Side-chain substitutions in a minibinder against a GSKIP domain-containing protein

The target was a GSKIP domain-containing protein from Planctomycetia, of which this sequence may represent a single domain: MPTLEELLRASLKGANVKFDQANSDLHATVVEAAKAVEAVTGGKATLRLFPIAKDDTATGYDLCVVTVGQQFRKLTSFTVTGAGYPIARHASPEQTAEQHIKSSEELSSYFRKLASDPDSSLVAYLAYIVRNFLEEE

Its binding site comprised the strand residues Arg48, Phe50, Pro51, Asp62, Cys64, Val66, Gln70, Gln71, Phe72 and Lys74, and the loop residues Ile52, Ala53, Gly69 and Pro93.

The starting design was an 87-residue helical minibinder: QFDFSKLSKEELIQLQYYVFTAAESAYEHNEGELTEKERKLVERVIKAFKNGKGEELVKSLSREELEMLYELDKDKFDEKAFKKILQ

Co-folded model of the target and the binder:
């Protein structure tokens, strides 16, 4: 019969794997989205995750558009817990989740929706950037 | 006063984000509750970022000013990351 210590060590190892997978998926997805934003803005903007305070059980991030002039536009926030998925998405870190992203496929779908909707916060802001940098020339 | 050469490029961008968001939050939510010193600092920060001079502004801040901004919005800052940046 396993001891309480043996059970806890196994569970902690499993939780670390789940957290690492979800957290890595989030970062990798943002890296790929950032490359797309850089390409369409001619390097004038990108995407970044900024770690933010949460509690001792969760890691929070703000997803922002960042311009070459260091202007920041927050698009949404994410929370990743020790359970990994679902990743919670919030309008702001202190608000209840608007969405629970249950897999890497759903994470990719969120970014594709954000990119394909002309009324999304991402597209609206990128359109502004493109107009102000390209039309002034 | 503060040696920004010890910060990585990533740490400097993170510090800029934290400074900006602290000032923006304080301006939007706490304007009537700010001391005169806090209000002047917040307004200086917001103006600098609006004019594309956020990095220059952040590099001009004293440790005391950085700590003041941290206290204005400590719920958002990752305390350990922020303290590491200021050590």
């Amino acid at each position: 019969m396993p001891t309480l210590e043996e059970l806890l060590r196994a569970s902690l190892k499993g939780a670390n794997v789940k957290f690492d997978q979800a957290n890595s998926d989030l970062h990798a997805t943002v890296v790929e989205a950032a490359k797309a934003v850089e390409a369409v803005t001619g390097g004038k903007a990108t995407l970044r995750l900024f770690p933010i305070a949460k509690d001792d059980t969760a890691t929070g991030y703000d997803l922002c558009v960042v311009t070459v002039g260091q202007q920041f536009r927050k698009l949404t926030s994410f929370t990743v817990t020790g359970a990994g998925y679902p990743i919670a998405r919030h309008a702001s870190p202190e608000q209840t989740a608007e969405q629970h992203i249950k897999s890497s496929e759903e994470l990719s779908s969120y970014f594709r929706k954000l990119a394909s909707d002309p009324d999304s916060s991402l597209v609206a802001y990128l359109a502004y950037i493109v107009r102000n940098f390209l039309e002034e020339e | 006063q503060f040696d920004f050469s010890k910060l990585s490029k990533e740490e400097l961008i993170q510090l800029q984000y934290y400074v900006f968001t602290a000032a923006e939050s304080a301006y939007e939510h706490n304007e009537g509750e700010l001391t005169e010193k806090e209000r002047k600092l917040v307004e200086r920060v917001i103006k600098a970022f609006k004019n594309g001079k956020g990095e220059e502004l952040v590099k001009s801040l004293s440790r005391e000013e950085l700590e003041m901004l941290y206290e204005l919005d400590k719920d958002k800052f990752d305390e350990k990351a922020f303290k590491k940046i200021l050590q």

Each trial was compared with the best design so far, termed the parent. All structures and effects on binding described here were predicted by computation, not measured.

Trial 1. Substituting glutamate 10 to lysine, phenylalanine 49 to alanine, lysine 50 to arginine and lysine 76 to proline was predicted to weaken binding greatly. The variant could not be placed reliably on the target. In the parent, Glu10 formed a salt bridge with target Arg48, Phe49 lay against target Phe72, and Lys76 paired with target Asp62 and hydrogen-bonded to the target Ala53 backbone. Charge reversal, ring removal and proline's lack of a backbone NH could each have contributed.

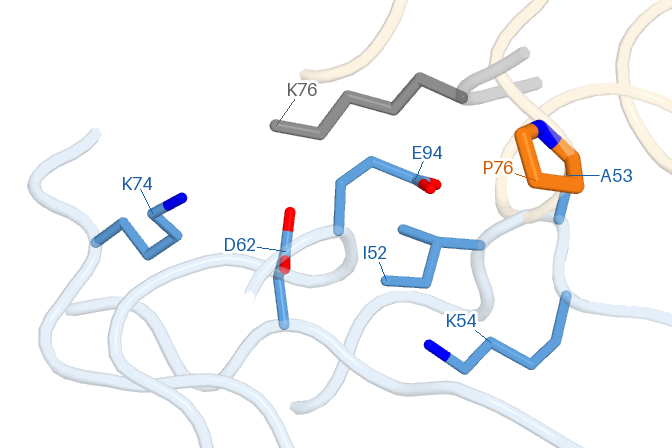
Lysine 76 (gray) to proline (orange), overlaid on the parent's pose, with target residues including Ile52, Ala53, Asp62 and Lys74 in blue. Here and below, any dashes link polar atoms that lie close in one sampled model; a bond that most other predictions lack is treated as absent in the text.

Trial 2. Changing phenylalanine 2 to valine, glutamine 14 to tyrosine, aspartate 75 to glutamate and aspartate 78 to asparagine was predicted to strengthen binding, and the variant became the parent. In helix 1, Tyr14 packed against target Phe50 and Pro51, which glutamine had only grazed, and binder Tyr18 also settled against Pro51. The other substituted residues made no stable contact, and binder Lys76 lost its backbone hydrogen bond. Added nonpolar packing may explain the gain, although no substitution was isolated.

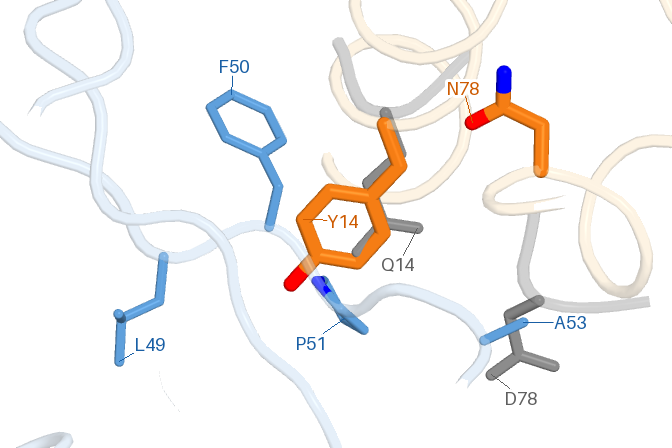
Glutamine 14 to tyrosine and aspartate 78 to asparagine, with target Phe50, Pro51 and Ala53.

Trial 3. Tyrosine 17 to phenylalanine, combined with phenylalanine 20 to asparagine, was predicted to weaken binding sharply, so the parent was kept. Both helix 1 positions retained their packing, residue 17 against target Phe50, Asp62, Cys64 and Phe72, and residue 20 against Phe72. Phenylalanine, however, lacks the hydroxyl with which Tyr17 hydrogen-bonded to Asp62. Leaving that carboxylate beside a purely nonpolar ring was a plausible cost.

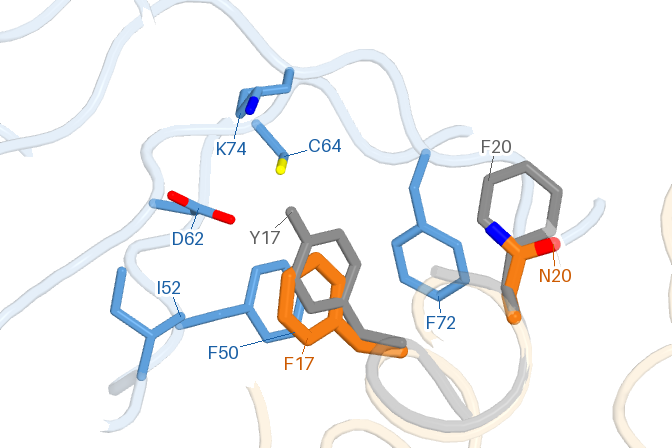
Tyrosine 17 to phenylalanine and phenylalanine 20 to asparagine, with target Phe50, Asp62, Cys64 and Phe72.

Trial 4. Substituting glutamate 10 to aspartate, phenylalanine 49 to tryptophan, glutamate 75 to lysine and phenylalanine 77 to leucine was predicted to weaken binding substantially. Asp10 preserved the salt bridge to target Arg48. Trp49, in helix 2, stayed on target Phe72 and added a hydrogen bond to the target Gln70 backbone, but binder Phe20 left Phe72 and binder Lys50 lost its bond to target Gln71. The larger ring may have displaced these neighbors. Nothing was carried forward.

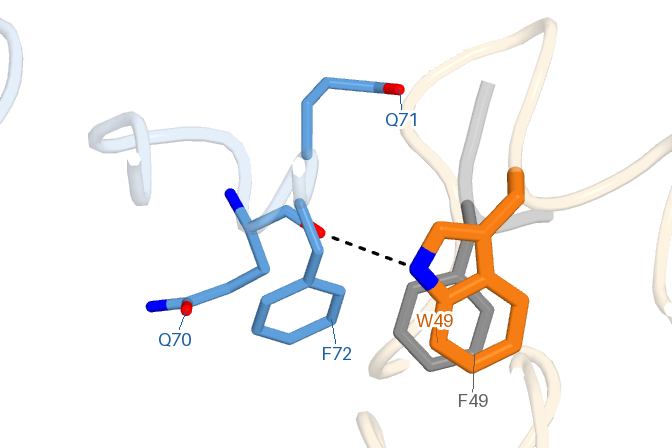
Phenylalanine 49 to tryptophan, with target Gln70, Gln71 and Phe72.

Trial 5. Changing glutamate 10 to aspartate, phenylalanines 20 and 49 to glutamine and phenylalanine 77 to tryptophan left predicted binding essentially unchanged. Gln20 still packed on target Phe72, whereas Gln49 no longer did. Binder Ile13 reached Phe72 and binder Lys76 engaged target Ile52 and Ala53, perhaps in compensation. The parent was retained.

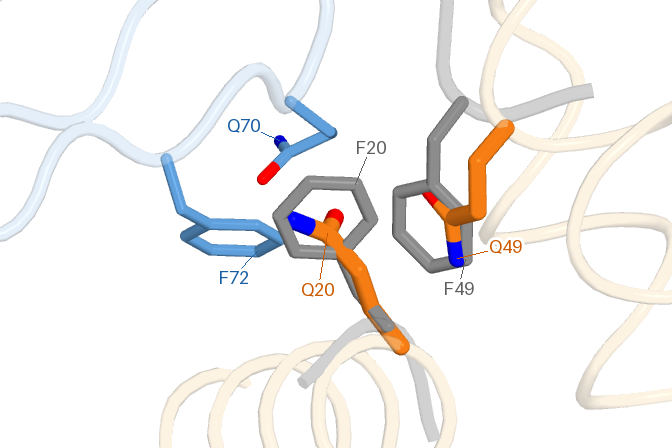
Phenylalanines 49 and 20 to glutamine, with target Gln70 and Phe72.

Trial 6. Phenylalanine 49 to leucine, together with lysine 76 to phenylalanine, was predicted to weaken binding and was not adopted. Leu49 only brushed target Phe72, against which the aromatic ring had packed. Phe76, in helix 4, remained as peripheral as the lysine had been in this parent, apparently offering nothing in exchange.

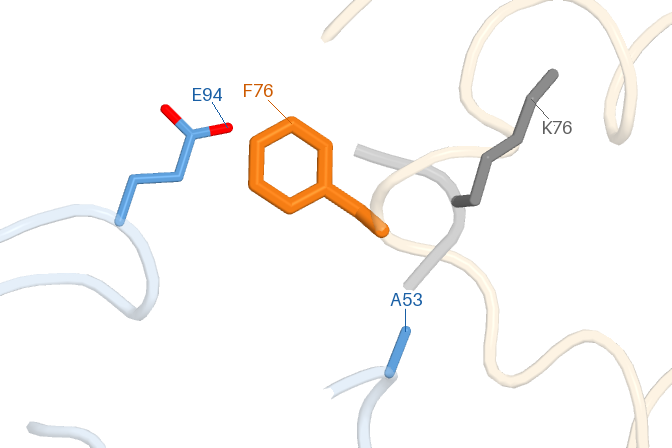
Lysine 76 to phenylalanine, with target Ala53 and Glu94.

Trial 7. Substituting isoleucine 13 to threonine, tyrosine 17 to leucine, glutamate 75 to tyrosine and phenylalanine 77 to glutamate was predicted to weaken binding severely, and the parent stood. No dependable binding arrangement emerged. Ile13 had covered target Arg48 and Phe50, and Tyr17 had supplied both a ring and a hydrogen bond. Their replacement seemed a likelier cause than the changes at positions 75 and 77, which had made little contact.

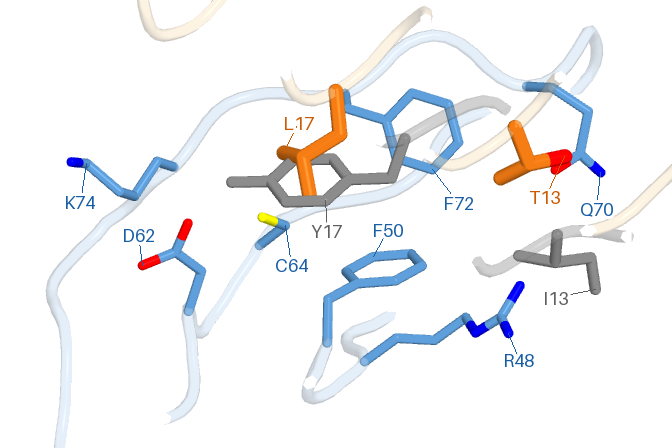
Tyrosine 17 to leucine and isoleucine 13 to threonine, with target Arg48, Phe50, Asp62, Cys64 and Phe72.

Trial 8. Changing tyrosine 14 to threonine and phenylalanine 77 to isoleucine was predicted to strengthen binding greatly, giving a new parent. Thr14 kept contact with target Phe50 but not Pro51, and Ile77, in a loop, remained marginal. Elsewhere, binder Ile13 extended its packing to target Val66 and Phe72, and binder Phe49 to target Gln70. The smaller side chains may have let the binder seat more closely, though their contributions were not separated.

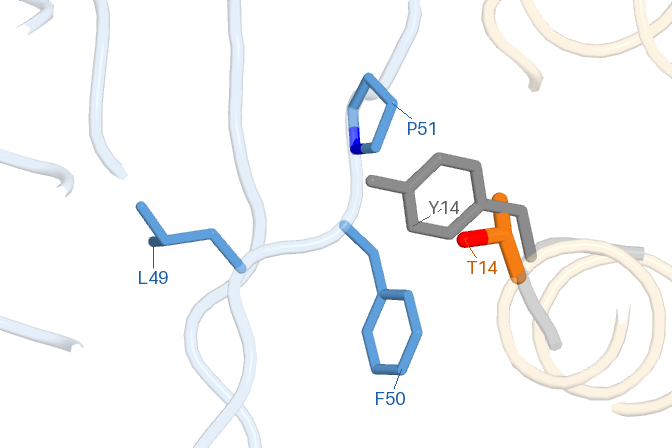
Tyrosine 14 to threonine, with target Leu49, Phe50 and Pro51.

Trial 9. Isoleucine 13 to leucine, paired with asparagine 78 to histidine, was predicted to weaken binding markedly and was discarded. Leu13 touched the same target residues as isoleucine. In this parent, the loop residue Asn78 packed against target Pro51 and Ile52 and hydrogen-bonded to the Ile52 backbone; histidine kept only the Ile52 packing. Backbone bonds from binder Phe49 and Lys76 also disappeared. The compact amide probably suited this site better, although a poorer leucine fit was not excluded.

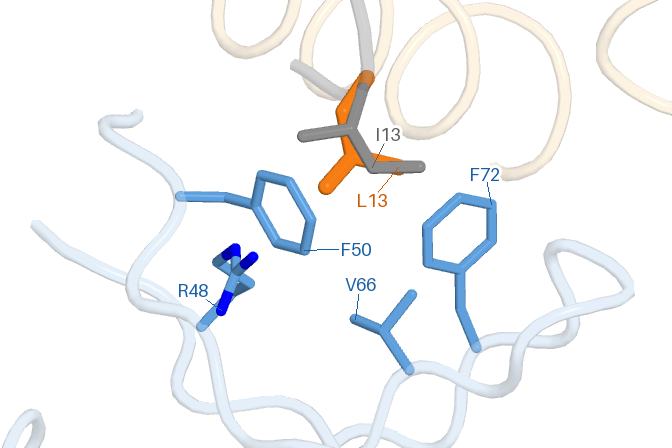
Isoleucine 13 to leucine, with target Arg48, Phe50, Val66 and Phe72.

Trial 10. Substituting lysine 74 to proline and alanine 81 to valine was predicted to weaken binding, leaving the parent in place. Val81, in helix 5, packed against target Pro51, which alanine had scarcely reached, but binder Asn78 lost its bond to target Ile52. Binder residue 74 made little contact in either form, so proline may have acted indirectly by distorting helix 4.

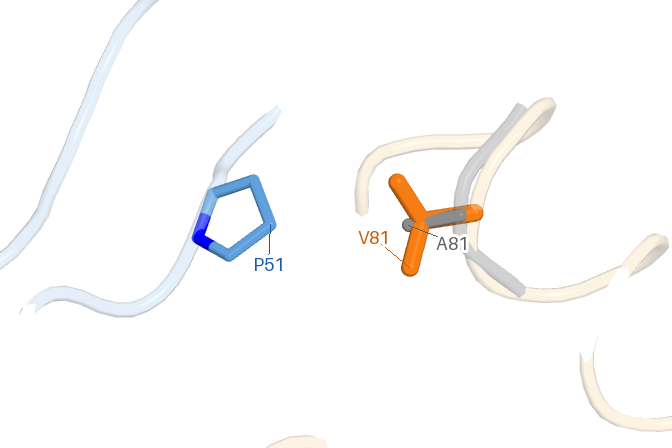
Alanine 81 to valine, with target Pro51.

Trial 11. Changing glutamine 16 to phenylalanine and lysine 50 to glutamine was predicted to weaken binding considerably. Phe16 added target Gln70 to its contact with Phe72, and Gln50 made a backbone hydrogen bond to target Gln71. However, binder Phe49 lost its interactions with Gln70 and Gln71, binder Ile13 left target Val66, and binder Glu75 approached the like-charged target Glu94. The new contacts apparently displaced more useful ones, and the parent was kept.

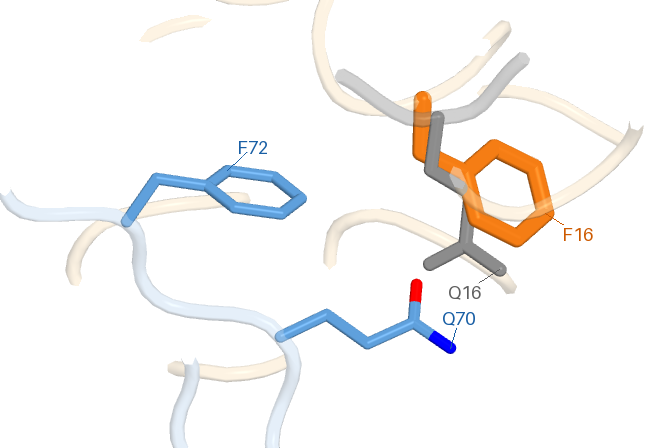
Glutamine 16 to phenylalanine, with target Gln70 and Phe72.

Trial 12. Substituting glutamine 16 to lysine, tyrosine 17 to leucine, phenylalanine 49 to valine and glutamate 55 to leucine was predicted to weaken binding drastically. The variant's placement was uncertain, and it was dropped. Gln16, Tyr17 and Phe49 had all packed around target Phe72, and Glu55 against target Gln70, so much of that surface probably lost its fit at once.

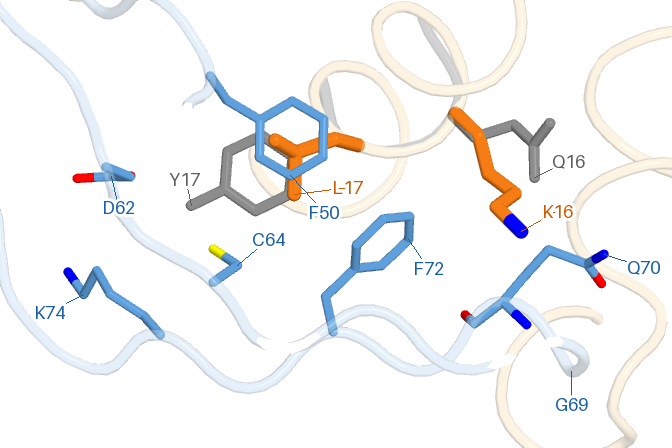
Tyrosine 17 to leucine and glutamine 16 to lysine, overlaid on the parent's pose, with target Phe50, Asp62, Gln70 and Phe72.

Trial 13. Glutamate 55 to histidine, with lysine 76 to leucine, was predicted to weaken binding and was not retained. His55, in helix 3, lost the packing against target Gln70. Leu76 preserved the backbone bond to target Ala53 and reached target Pro93, but this seemingly did not offset the lost contact or the removal of a positive charge near target Asp62.

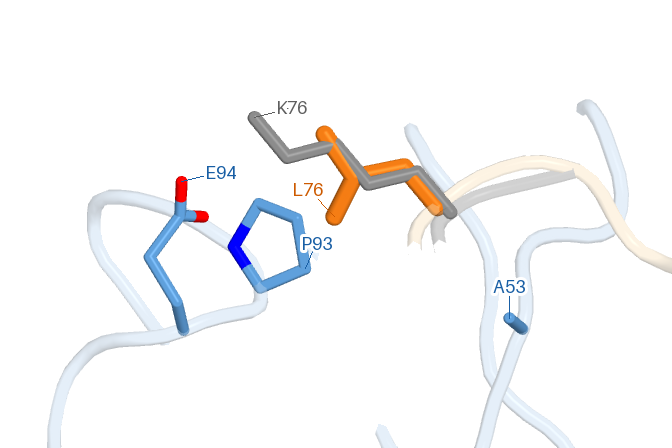
Lysine 76 to leucine, with target Ala53, Pro93 and Glu94.

Trial 14. Changing both glutamine 16 and tyrosine 18 to arginine was predicted to weaken binding greatly, and the parent remained. No credible complex was obtained. Gln16 had packed on target Phe72 and Tyr18 had hydrogen-bonded to the target Pro51 backbone. Long, charged side chains may have suited these largely uncharged surroundings poorly.

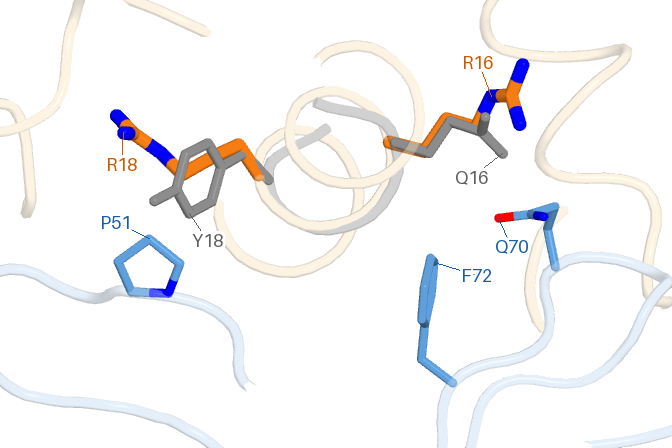
Glutamine 16 and tyrosine 18 to arginine, with target Pro51, Gln70 and Phe72.

Trial 15. Substituting tyrosine 18 to proline and glutamate 55 to aspartate was predicted to weaken binding severely, and neither was kept. The binder's position could not be resolved. Proline removed the hydrogen-bond donor for target Pro51 and may have disrupted helix 1, while the shorter aspartate may have fallen short of target Gln70.

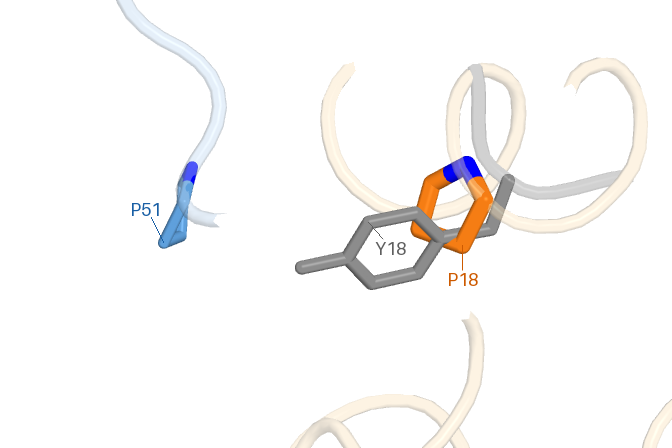
Tyrosine 18 to proline, with target Pro51.

Trial 16. Changing phenylalanine 20 to asparagine and alanine 81 to valine was predicted to strengthen binding, and both were adopted. Asn20 maintained contact with target Phe72, and Val81 added packing against target Pro51. Each had appeared in an unfavorable pair, so the losses in trials 3 and 10 more probably arose from phenylalanine at binder position 17 and proline at binder position 74.

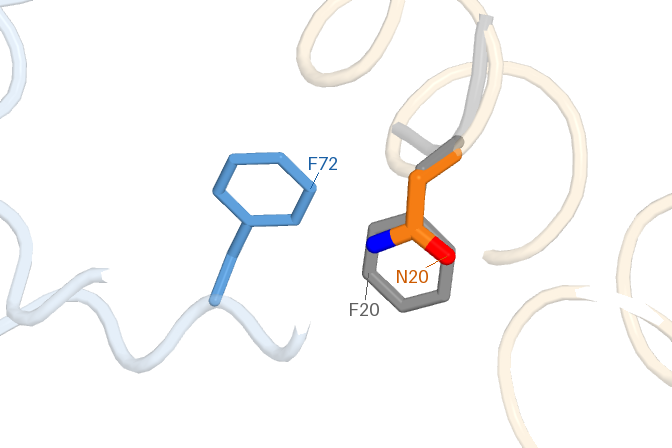
Phenylalanine 20 to asparagine, with target Phe72.

This variant was the best overall, with a confidently modelled interface and far stronger predicted binding than the starting design. It carried Val2, Thr14, Asn20, Glu75, Ile77, Asn78 and Val81 as substitutions: QVDFSKLSKEELITLQYYVNTAAESAYEHNEGELTEKERKLVERVIKAFKNGKGEELVKSLSREELEMLYELDKEKINEKVFKKILQ

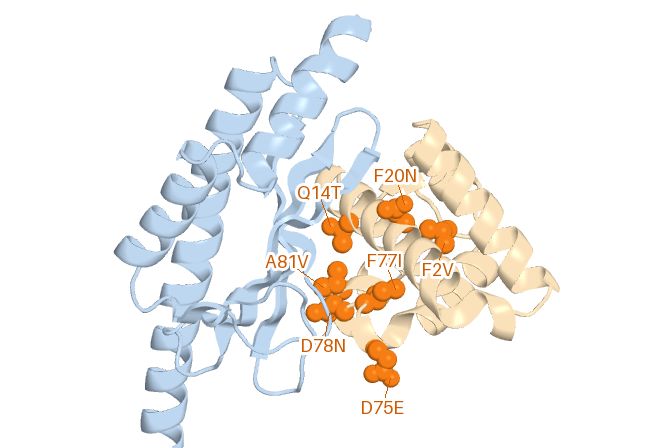
The final complex, with the target in pale blue, the binder in pale orange and side chains differing from the start as orange spheres.

The predictions favored a binder that covered target Phe50, Val66 and Phe72 with nonpolar side chains and satisfied the polar groups nearby. In helix 1, this meant isoleucine at position 13, a small residue such as threonine at 14, glutamine at 16, and tyrosines at 17 and 18 to hydrogen-bond with target Asp62 and the Pro51 backbone. Position 20 did not need a ring. Phenylalanine was preferred at binder position 49, although glutamine was tolerated in one combination. Along target Pro51 to Ala53, the models favored binder Lys76, which also formed a salt bridge with Asp62 in the final complex, together with Asn78 and Val81. They disfavored variants that removed either tyrosine hydroxyl, placed proline in the contacting helices, put bulky or positive residues at position 16, or gained new contacts at the expense of established ones.